The target is 4a-hydroxytetrahydrobiopterin dehydratase from *Neobacillus*, an enzyme that helps regenerate the pterin cofactor used by aromatic amino acid hydroxylases; the chain studied may be one domain of it. No binding was measured for anything described here: the structures and the effects of every substitution are computed predictions.

Target sequence: MRDKWIERKYMFKDYLQGIQFVSAIGQIAEANQHHPFINVQYKAVTVSLSSWAAKGVTALDIDVAVEFEKTYEQVNHTISSSD

The binder is a minibinder of 94 residues.

Starting design: DEEESLREAEYLLSELLGSEIFEIIVALIRIMKRRALRREEQGEEDPEDNVIEYRIRLSDGTSIDIEIELSGGSLLIRLNGVLVMTLPLDSESQ

Here is the predicted structure of the unmutated complex.
């Protein structure tokens, strides 16, 4: 069990934007070989990051979280019209 | 009691001097500065971009909520709801 972790709740205007976000951050996680815990509750996506070996939050967790924030900005600014 | 509230804010700030929590706050500030610049250049008006909120979870079930809000050309940094820093954007991001 980890000692500390960061948790971030992302809110979306519609469900499919949240699913798009999950897919995008999954690709980032795979590229970095560092995978978050992801929880989807309708229009909310909660992401948790921690490092097993460090029993806490490391620079890698922070770097990945920054990439997730950039991804959220891209998804959130994509046209969210209900097609 | 306002004196007690100020002592709590000082305590929270001293807890934040831990390297990993400080680095999280610095990273979030940089994210919000970039968002503020982007909004000026592109004219975006999404109110959800005005706030970033992170939670640091501890294994004993307690947490530290970090909120950074863009308001009036400044970043307002709150920890567990307590305003601990106001960072004006105009004078440093030139």
């Amino acid at each position: 069990m980890r000692d500390k972790w960061i948790e971030r709740k992302y809110m979306f205007k519609d469900y499919l934007q949240g699913i798009q976000f999950v897919s995008a951050i999954g690709q980032i996680a795979e590229a970095n070989q560092h995978h978050p815990f992801i929880n989807v509750q309708y229009k909310a996506v909660t992401v948790s990051l921690s490092s097993w070996a460090a029993k806490g939050v490391t620079a890698l967790d922070i770097d990945v979280a920054v990439e997730f924030e950039k991804t959220y900005e891209q998804v959130n600014h994509t046209i969210s019209s209900s097609d | 009691d306002e004196e007690e509230s100020l002592r709590e804010a000082e305590y929270l700030l001293s807890e934040l001097l831990g390297s990993e929590i400080f680095e999280i706050i610095v990273a979030l500030i940089r994210i919000m500065k970039r968002r503020a610049l982007r909004r000026e250049e592109q004219g975006e008006e999404d109110p959800e971009d005005n706030v970033i909120e992170y939670r640091i979870r501890l294994s004993d079930g307690t947490s530290i909520d970090i909120e950074i809000e863009l308001s009036g050309g400044s970043l307002l940094i709150r920890l567990n709801g307590v305003l601990v820093m106001t960072l004006p954007l105009d004078s440093e991001s030139q």

In the modelled complex, the starting design met the target mainly through its second helix and its first strand. On the helix, Glu20 formed a salt bridge with the target's Lys4 and touched Val57, while Ile24 packed against the target's Ile6, Val57 and Ile62. Further along, Ile31 met the target's Val66 and Glu69, and Arg34, Arg35 and Arg38 faced the acidic pair Glu69 and Glu73. The binder's strand ran beside the target's N-terminal strand, with backbone hydrogen bonds from Arg55 to Glu7 and from Arg57 to Trp5. Tyr54, on the same strand, lay against the target's Arg8 and Glu69. This design was the first current lead.

The first mutant was D49N, in the loop before the binder's first strand. Predicted binding held steady against the current lead. Asp49 had hydrogen-bonded to the target's His77, whereas Asn49 made no lasting contact. The lost bond was probably worth little, perhaps because it lay at the edge of the interface. The substitution was not kept.

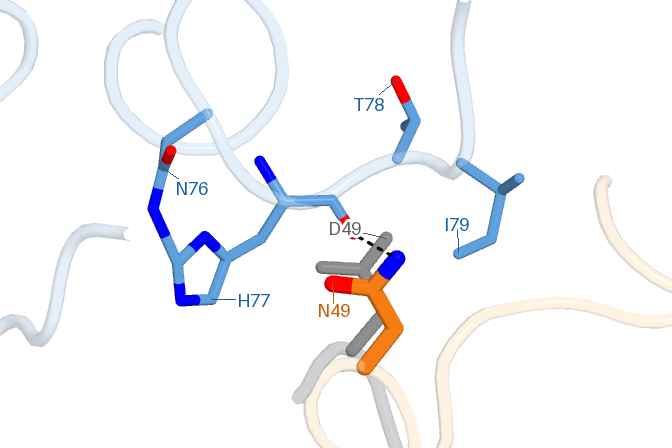
Close-up of D49N, with the old side chain in gray, the new one in orange and the target's residues, including Asn76 and His77, in blue. Here and below, any dashes link polar atoms that lie close in one sampled model; a bond that most other predictions lack is treated as absent in the text.

R57K, on the binder's first strand, was predicted to engage the target about as strongly as the current lead did. Arg57 had packed on the target's Trp5 and Glu7 and formed a salt bridge with Glu7. Lys57 kept the backbone hydrogen bond and the packing at Trp5 but lost both contacts with Glu7. The surviving contacts with Trp5 may explain the small effect. Arg57 stayed in the lead.

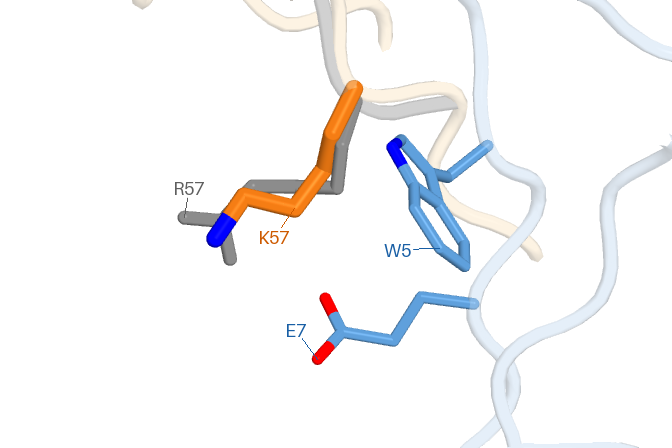
Close-up of R57K beside the target's Trp5 and Glu7.

I52A, at the start of the same strand, was predicted to be a severe setback for binding. Ile52 had packed against the target's Glu69. With Ala52 the model no longer placed the binder reliably, so there were no new contacts to compare. Alanine offers much less nonpolar surface, which may be part of the cause, but a single lost contact hardly accounts for so large a drop. Ile52 was retained.

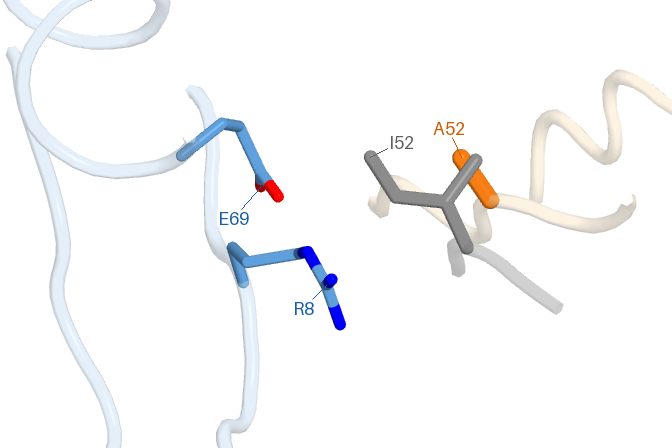
Close-up of I52A near the target's Arg8 and Glu69.

For E20R, on the second helix, the takeaway was a large predicted loss of binding. Glu20 had paired with the target's Lys4 and packed on Lys4 and Val57. The mutant had no dependable modelled pose. Arginine puts a positive charge where a negative one had faced a lysine, so repulsion is a likely reason. The lead kept Glu20.

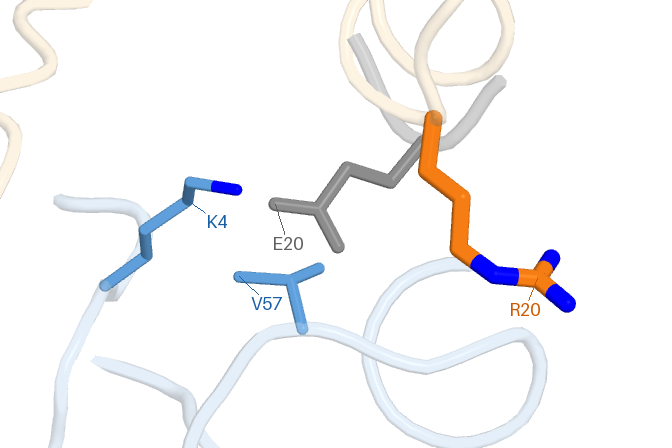
Close-up of E20R, laid onto the earlier design's pose, near the target's Lys4 and Val57.

Against the current lead, Y54E on the binder's first strand was predicted to leave a far poorer binder. Tyr54 had packed on the target's Arg8 and Glu69 and hydrogen-bonded to Glu69. Glu54 gave no trustworthy placement. The substitution removed an aromatic ring and set a negative charge near the target's Glu69, a plausible source of repulsion. Tyr54 remained.

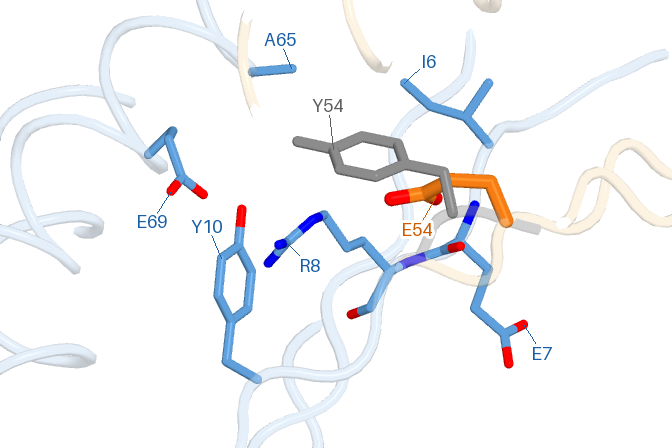
Close-up of Y54E among target residues including Ile6, Arg8, Ala65 and Glu69.

R57Y returned to the strand position already tried as lysine, and predicted binding again held steady against the current lead. The salt bridge from Arg57 to the target's Glu7 gave way to a hydrogen bond from Tyr57, while the packing on Trp5 and Glu7 and the backbone bond to Trp5 persisted. Nearby, Ser59 lost its contacts with the target's Asp3, but Tyr54 and Ile56 gained contact with Ile6. These changes may have offset one another. Arg57 was again left in place.

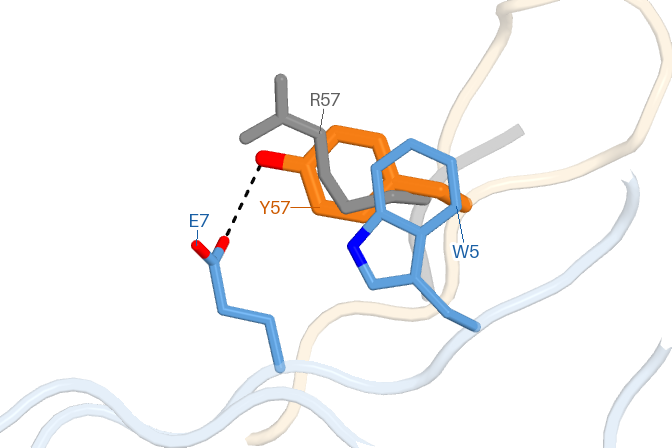
Close-up of R57Y beside the target's Trp5 and Glu7.

I24R, on the second helix, was predicted to engage the target far less strongly than the current lead did. Ile24 had sat against the target's Ile6, Val57 and Ile62, all nonpolar. No reliable pose emerged for Arg24. Placing a charged side chain among nonpolar neighbors is costly, and that probably explains the result. Ile24 stayed.

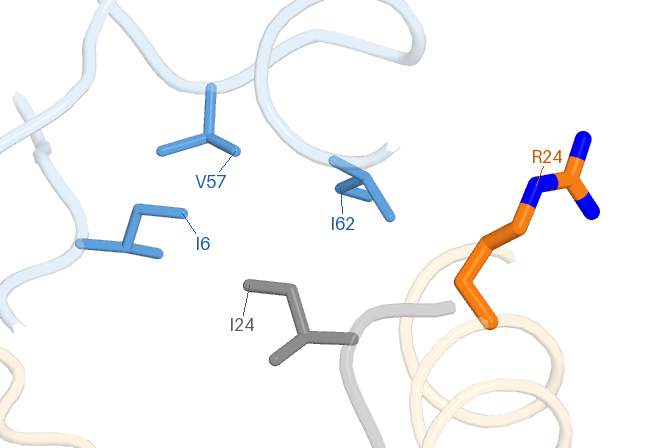
Close-up of I24R, laid onto the earlier design's pose, near the target's Ile6, Val57 and Ile62.

E20W tested a large aromatic side chain in place of the helix's Glu20, and it was predicted to be a severe setback for binding. The original glutamate had its salt bridge with the target's Lys4 and its packing on Lys4 and Val57; the model of Trp20 was too uncertain to show what replaced them. Tryptophan cannot supply the negative charge, and its bulk may also have fitted poorly. Glu20 was kept.

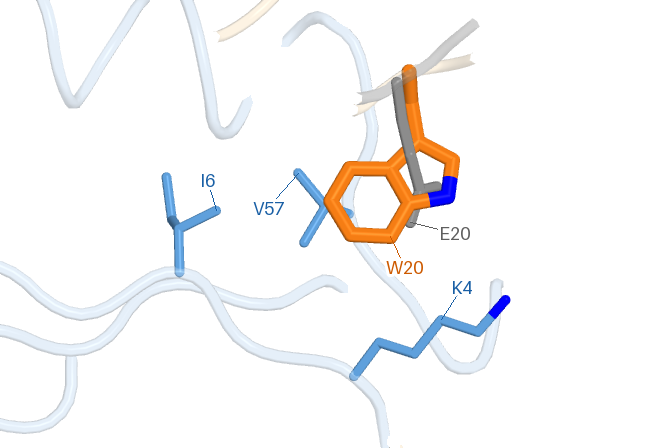
Close-up of E20W near the target's Lys4, Ile6 and Val57.

For Y54W, on the first strand, the takeaway was improved predicted binding. Tyr54 had touched the target's Arg8 and Glu69. Trp54 still packed on Arg8 and hydrogen-bonded to Glu69, and it also reached Ile6, Ala65 and Val66, while the neighboring Ile56 gained contact with Ile6. The larger aromatic surface probably suited this mostly nonpolar patch. The mutant became the current lead, so Trp54 was carried forward.

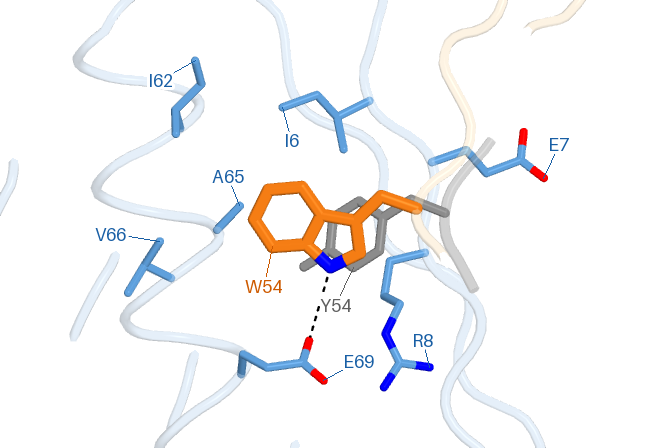
Close-up of Y54W among target residues including Ile6, Arg8, Ala65, Val66 and Glu69.

Against this new lead, I24L on the second helix was predicted to leave the binder essentially unchanged. Leu24 packed on the target's Ile6 and Ile62, just as Ile24 had. Trp54 shifted, gaining contact with Glu7 and Leu49 but losing Val66, and Ile56 lost Ile6. Leucine and isoleucine are alike in size and polarity, which fits the result. Ile24 remained in the lead.

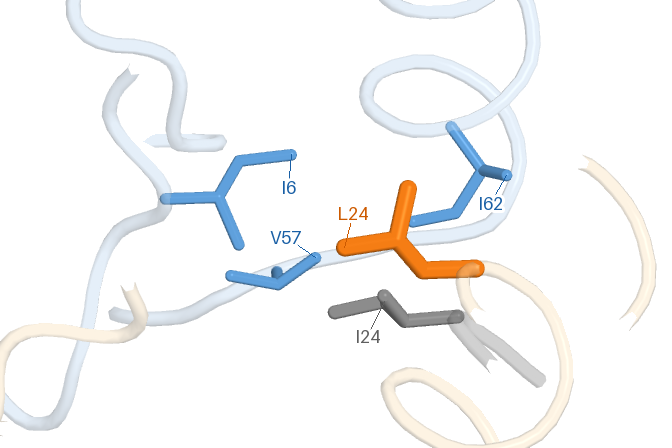
Close-up of I24L near the target's Ile6, Val57 and Ile62.

The next mutant combined E4A on the first helix, E44D in a loop, I56V on the first strand and D60S in the loop after it. Predicted binding held steady. Residue 4 met nothing on the target in either form, and residue 44 had at most a glancing contact with His77. Val56 lost the packing of Ile56 on the target's Ile6, keeping only slight contact with Lys4 and Trp5, and Ser60 lost the salt bridge between Asp60 and Arg2. Either those contacts mattered little or their effects canceled; the combination cannot say which. None of the four was adopted.

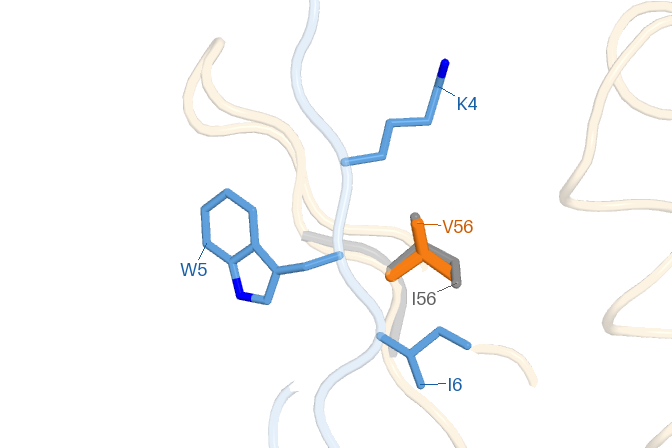
Close-up of I56V, one of the four substitutions, near the target's Lys4, Trp5 and Ile6.

D60N, tried alone in that loop, was predicted to engage the target as strongly as the current lead did. Asp60 had formed a salt bridge with the target's Arg2; Asn60 lost the charge but packed against the same arginine. That remaining contact may have compensated, or the salt bridge may have contributed little. Asp60 stayed.

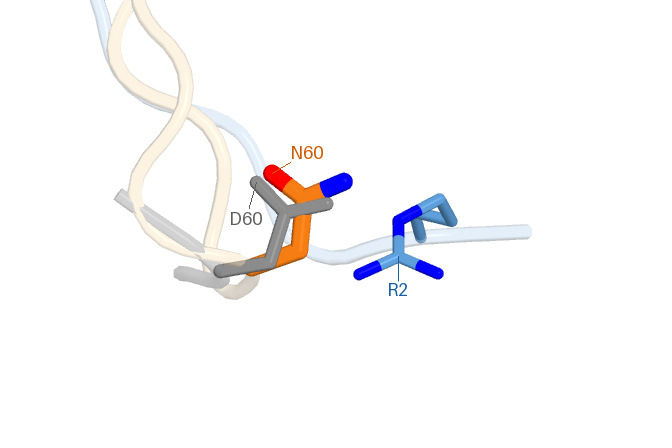
Close-up of D60N beside the target's Arg2.

The mutant E20D+E23A+I31A+R55T joined three substitutions on the second helix to one on the first strand, and it was predicted to be a setback for binding. Asp20 kept the salt bridge with the target's Lys4 and the packing on Val57, and residue 55 kept its backbone bond to Glu7. Residue 23 had only slight contacts before and after. Ala31, however, lost the packing of Ile31 on Glu69, and contacts made by Ile52, Trp54 and Ile56 also disappeared. The smaller side chain at position 31 may have contributed, but the four effects cannot be separated. All were dropped.

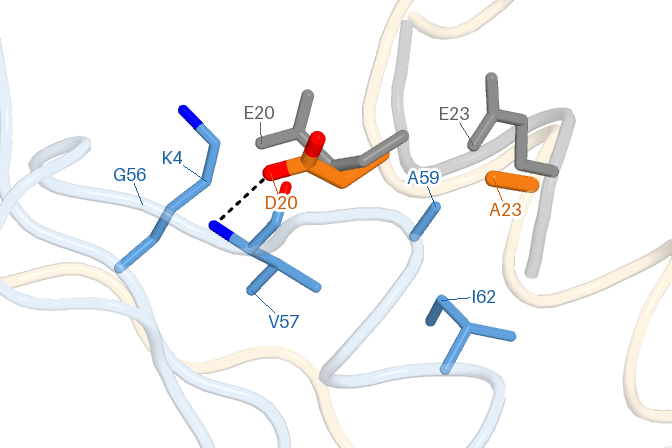
Close-up of E20D and E23A near target residues including Lys4, Val57 and Ile62.

For E20M+A27D+R38K+L58I, with three changes on the second helix and one on the first strand, the takeaway was weaker predicted binding. Met20 kept contact with the target's Val57 but not the salt bridge with Lys4. Asp27 packed on Val66 yet came close to Asp63, which has the same charge. Lys38 lost the salt bridge that Arg38 had made with Glu73, and Ile58 kept only slight contacts where Leu58 had packed on Arg2 and Lys4. The lost charge pairing is a reasonable suspect, though no single substitution can be blamed. The lead was unchanged.

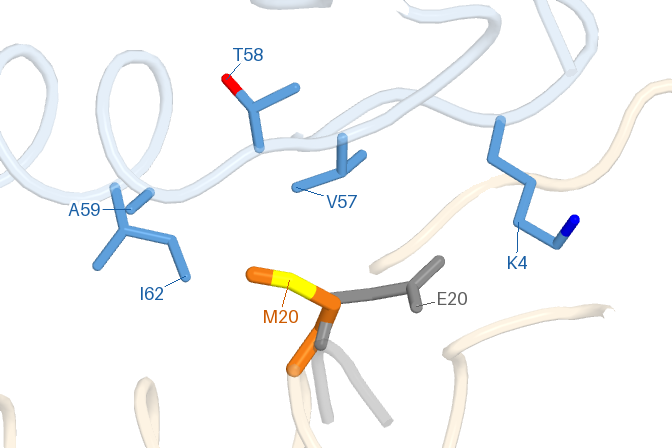
Close-up of E20M near target residues including Lys4, Val57 and Ile62.

Against the current lead, E45T+D49L+R55T+I56V, spanning the loop before the first strand and the strand itself, was predicted to give a better binder. Residue 45 touched nothing before or after. Leu49 exchanged the hydrogen bond of Asp49 to the target's His77 for light contacts with Tyr72, Glu73 and Asn76. Thr55 kept the backbone bond to Glu7, and Val56 traded packing on Ile6 for slight contact with Lys4 and Trp5. Trp54 also gained packing on Glu69. The contacts do not show which substitution helped. All four were carried forward alongside Trp54.

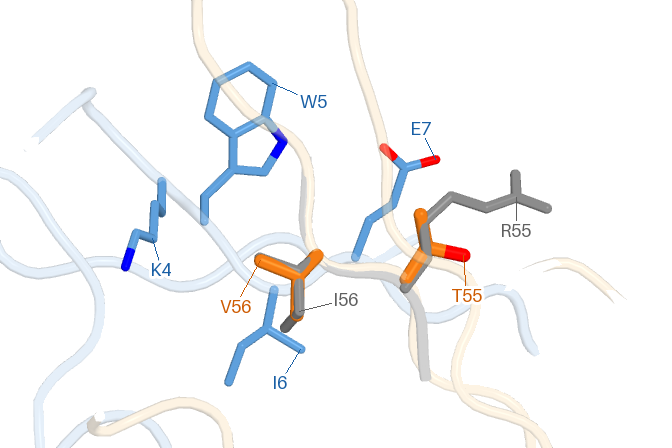
Close-up of R55T and I56V near the target's Lys4, Trp5, Ile6 and Glu7.

L58D, at the end of the first strand, left predicted binding steady against this lead. Leu58 had packed on the target's Lys4, and Asp58 did so too. Attraction between opposite charges may have made up for the lost nonpolar surface, although no salt bridge was modelled. Leu58 was retained.

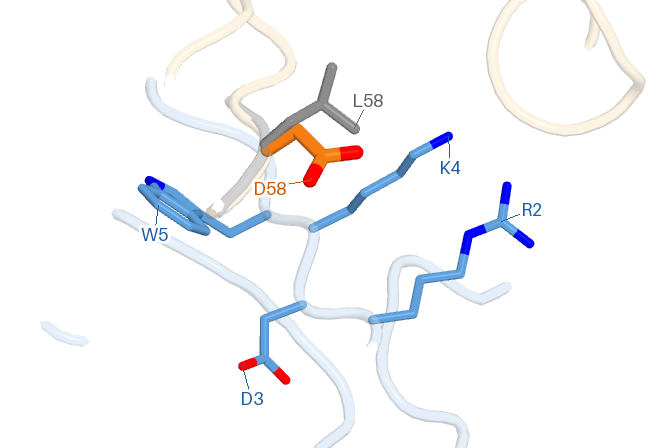
Close-up of L58D near the target's Arg2, Asp3, Lys4 and Trp5.

G18A+E23A+T55V+L79I was predicted to engage the target as strongly as the current lead did. Residue 18, in a loop, and residue 79, on the third strand, had no lasting target contact in either form. Ala23, on the second helix, kept the slight touch on Ile62 that Glu23 had made. On the first strand, Val55 preserved the backbone bond to the target's Glu7, a bond that does not depend on a particular side chain. Trp54 lost contact with Val66, without visible cost. None of the four was kept.

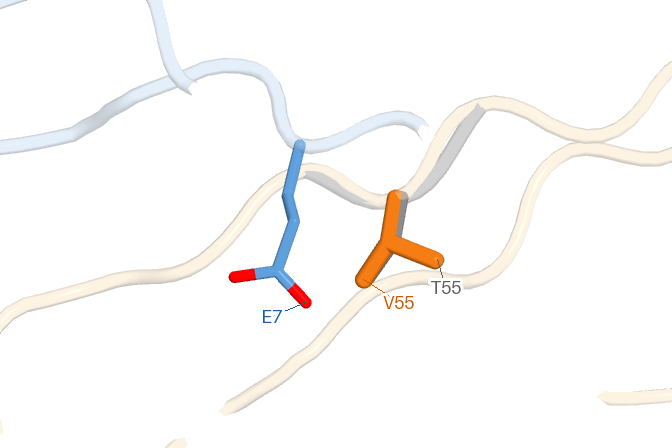
Close-up of T55V beside the target's Glu7.

E44D, now alone in its loop, was predicted to be a neutral change for binding. Neither Glu44 nor Asp44 made lasting contact with the target, and the two share the same charge. Leu49 gained packing on His77, evidently with little effect. Glu44 stayed.

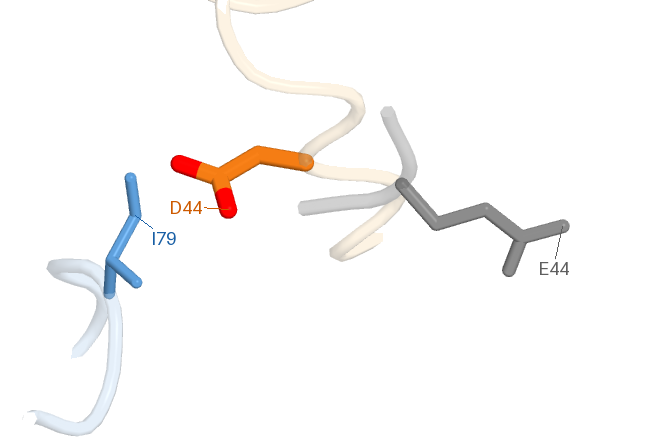
Close-up of E44D near the target's Ile79.

For I24F, on the second helix, the takeaway was better predicted binding. Phe24 kept the contacts of Ile24 with the target's Ile6 and Ile62 and added Ala65. Trp54 moved toward Glu7, Val47 and Leu49 and away from Val66. A similar shift had accompanied the neutral I24L, so the larger aromatic side chain's added reach to Ala65 is the likelier reason. Phe24 entered the lead.

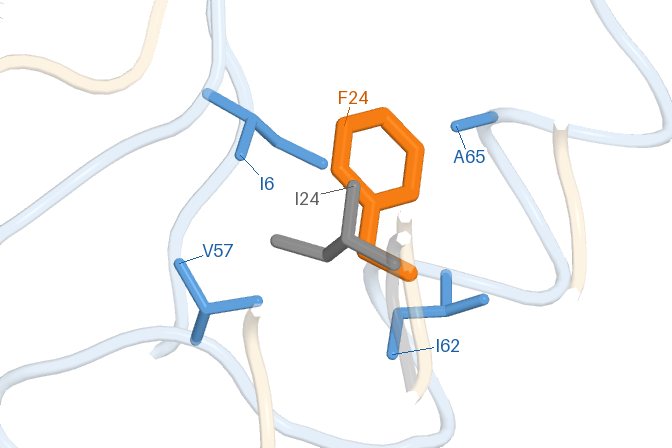
Close-up of I24F near the target's Ile6, Val57, Ile62 and Ala65.

This mutant was the best design overall, and its binding was predicted to be far stronger than that of the starting design. It carried I24F, E45T, D49L, Y54W, R55T and I56V.

Final design: DEEESLREAEYLLSELLGSEIFEFIVALIRIMKRRALRREEQGETDPELNVIEWTVRLSDGTSIDIEIELSGGSLLIRLNGVLVMTLPLDSESQ

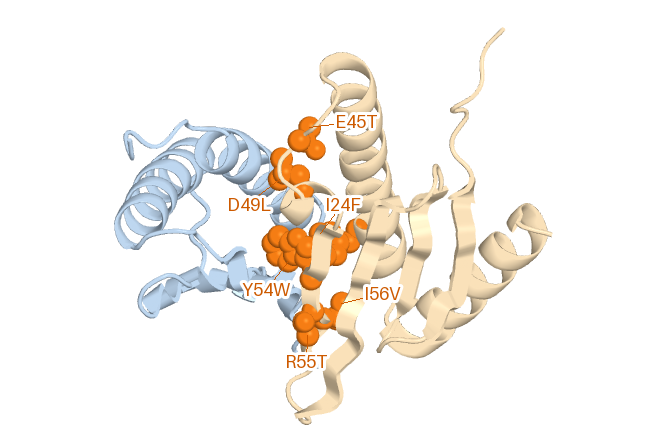
The whole final complex, with the target in pale blue, the binder in pale orange and the side chains that differ from the starting design as orange spheres.

Taken together, the predictions favor a binder that offers this target two aromatic side chains, one from the helix and one from the strand. Position 54 needs a large aromatic: tryptophan surpassed tyrosine by covering the nonpolar patch around the target's Ile6 and Ala65 while still bonding to Glu69, and glutamate failed there. Position 24 needs a nonpolar side chain. Isoleucine and leucine served equally well, phenylalanine did better, and arginine is to be avoided.

Position 20 favors glutamate, opposite the target's Lys4. Arginine and tryptophan were strongly disfavored; aspartate and methionine appeared only in weaker combinations, so their own effects remain open. Position 52 should keep isoleucine rather than shrink to alanine. Ile31 and Arg38 are prudent to keep, since they face the target's Glu69 and Glu73, but their replacements were tested only alongside other changes.

Along the strand, the backbone pairing with the target's Trp5 and Glu7 persisted through every change at positions 55 and 57, and the side chains there appeared more flexible: arginine, lysine and tyrosine were equivalent at 57. Positions 58 and 60 also tolerated single substitutions. Leucine at 49 and valine at 56 belonged to a favorable group, but their separate contributions are unknown. The clearest things to avoid are a positive charge facing Lys4, a negative charge at position 54 near Glu69, and a charged side chain among Ile6, Val57 and Ile62.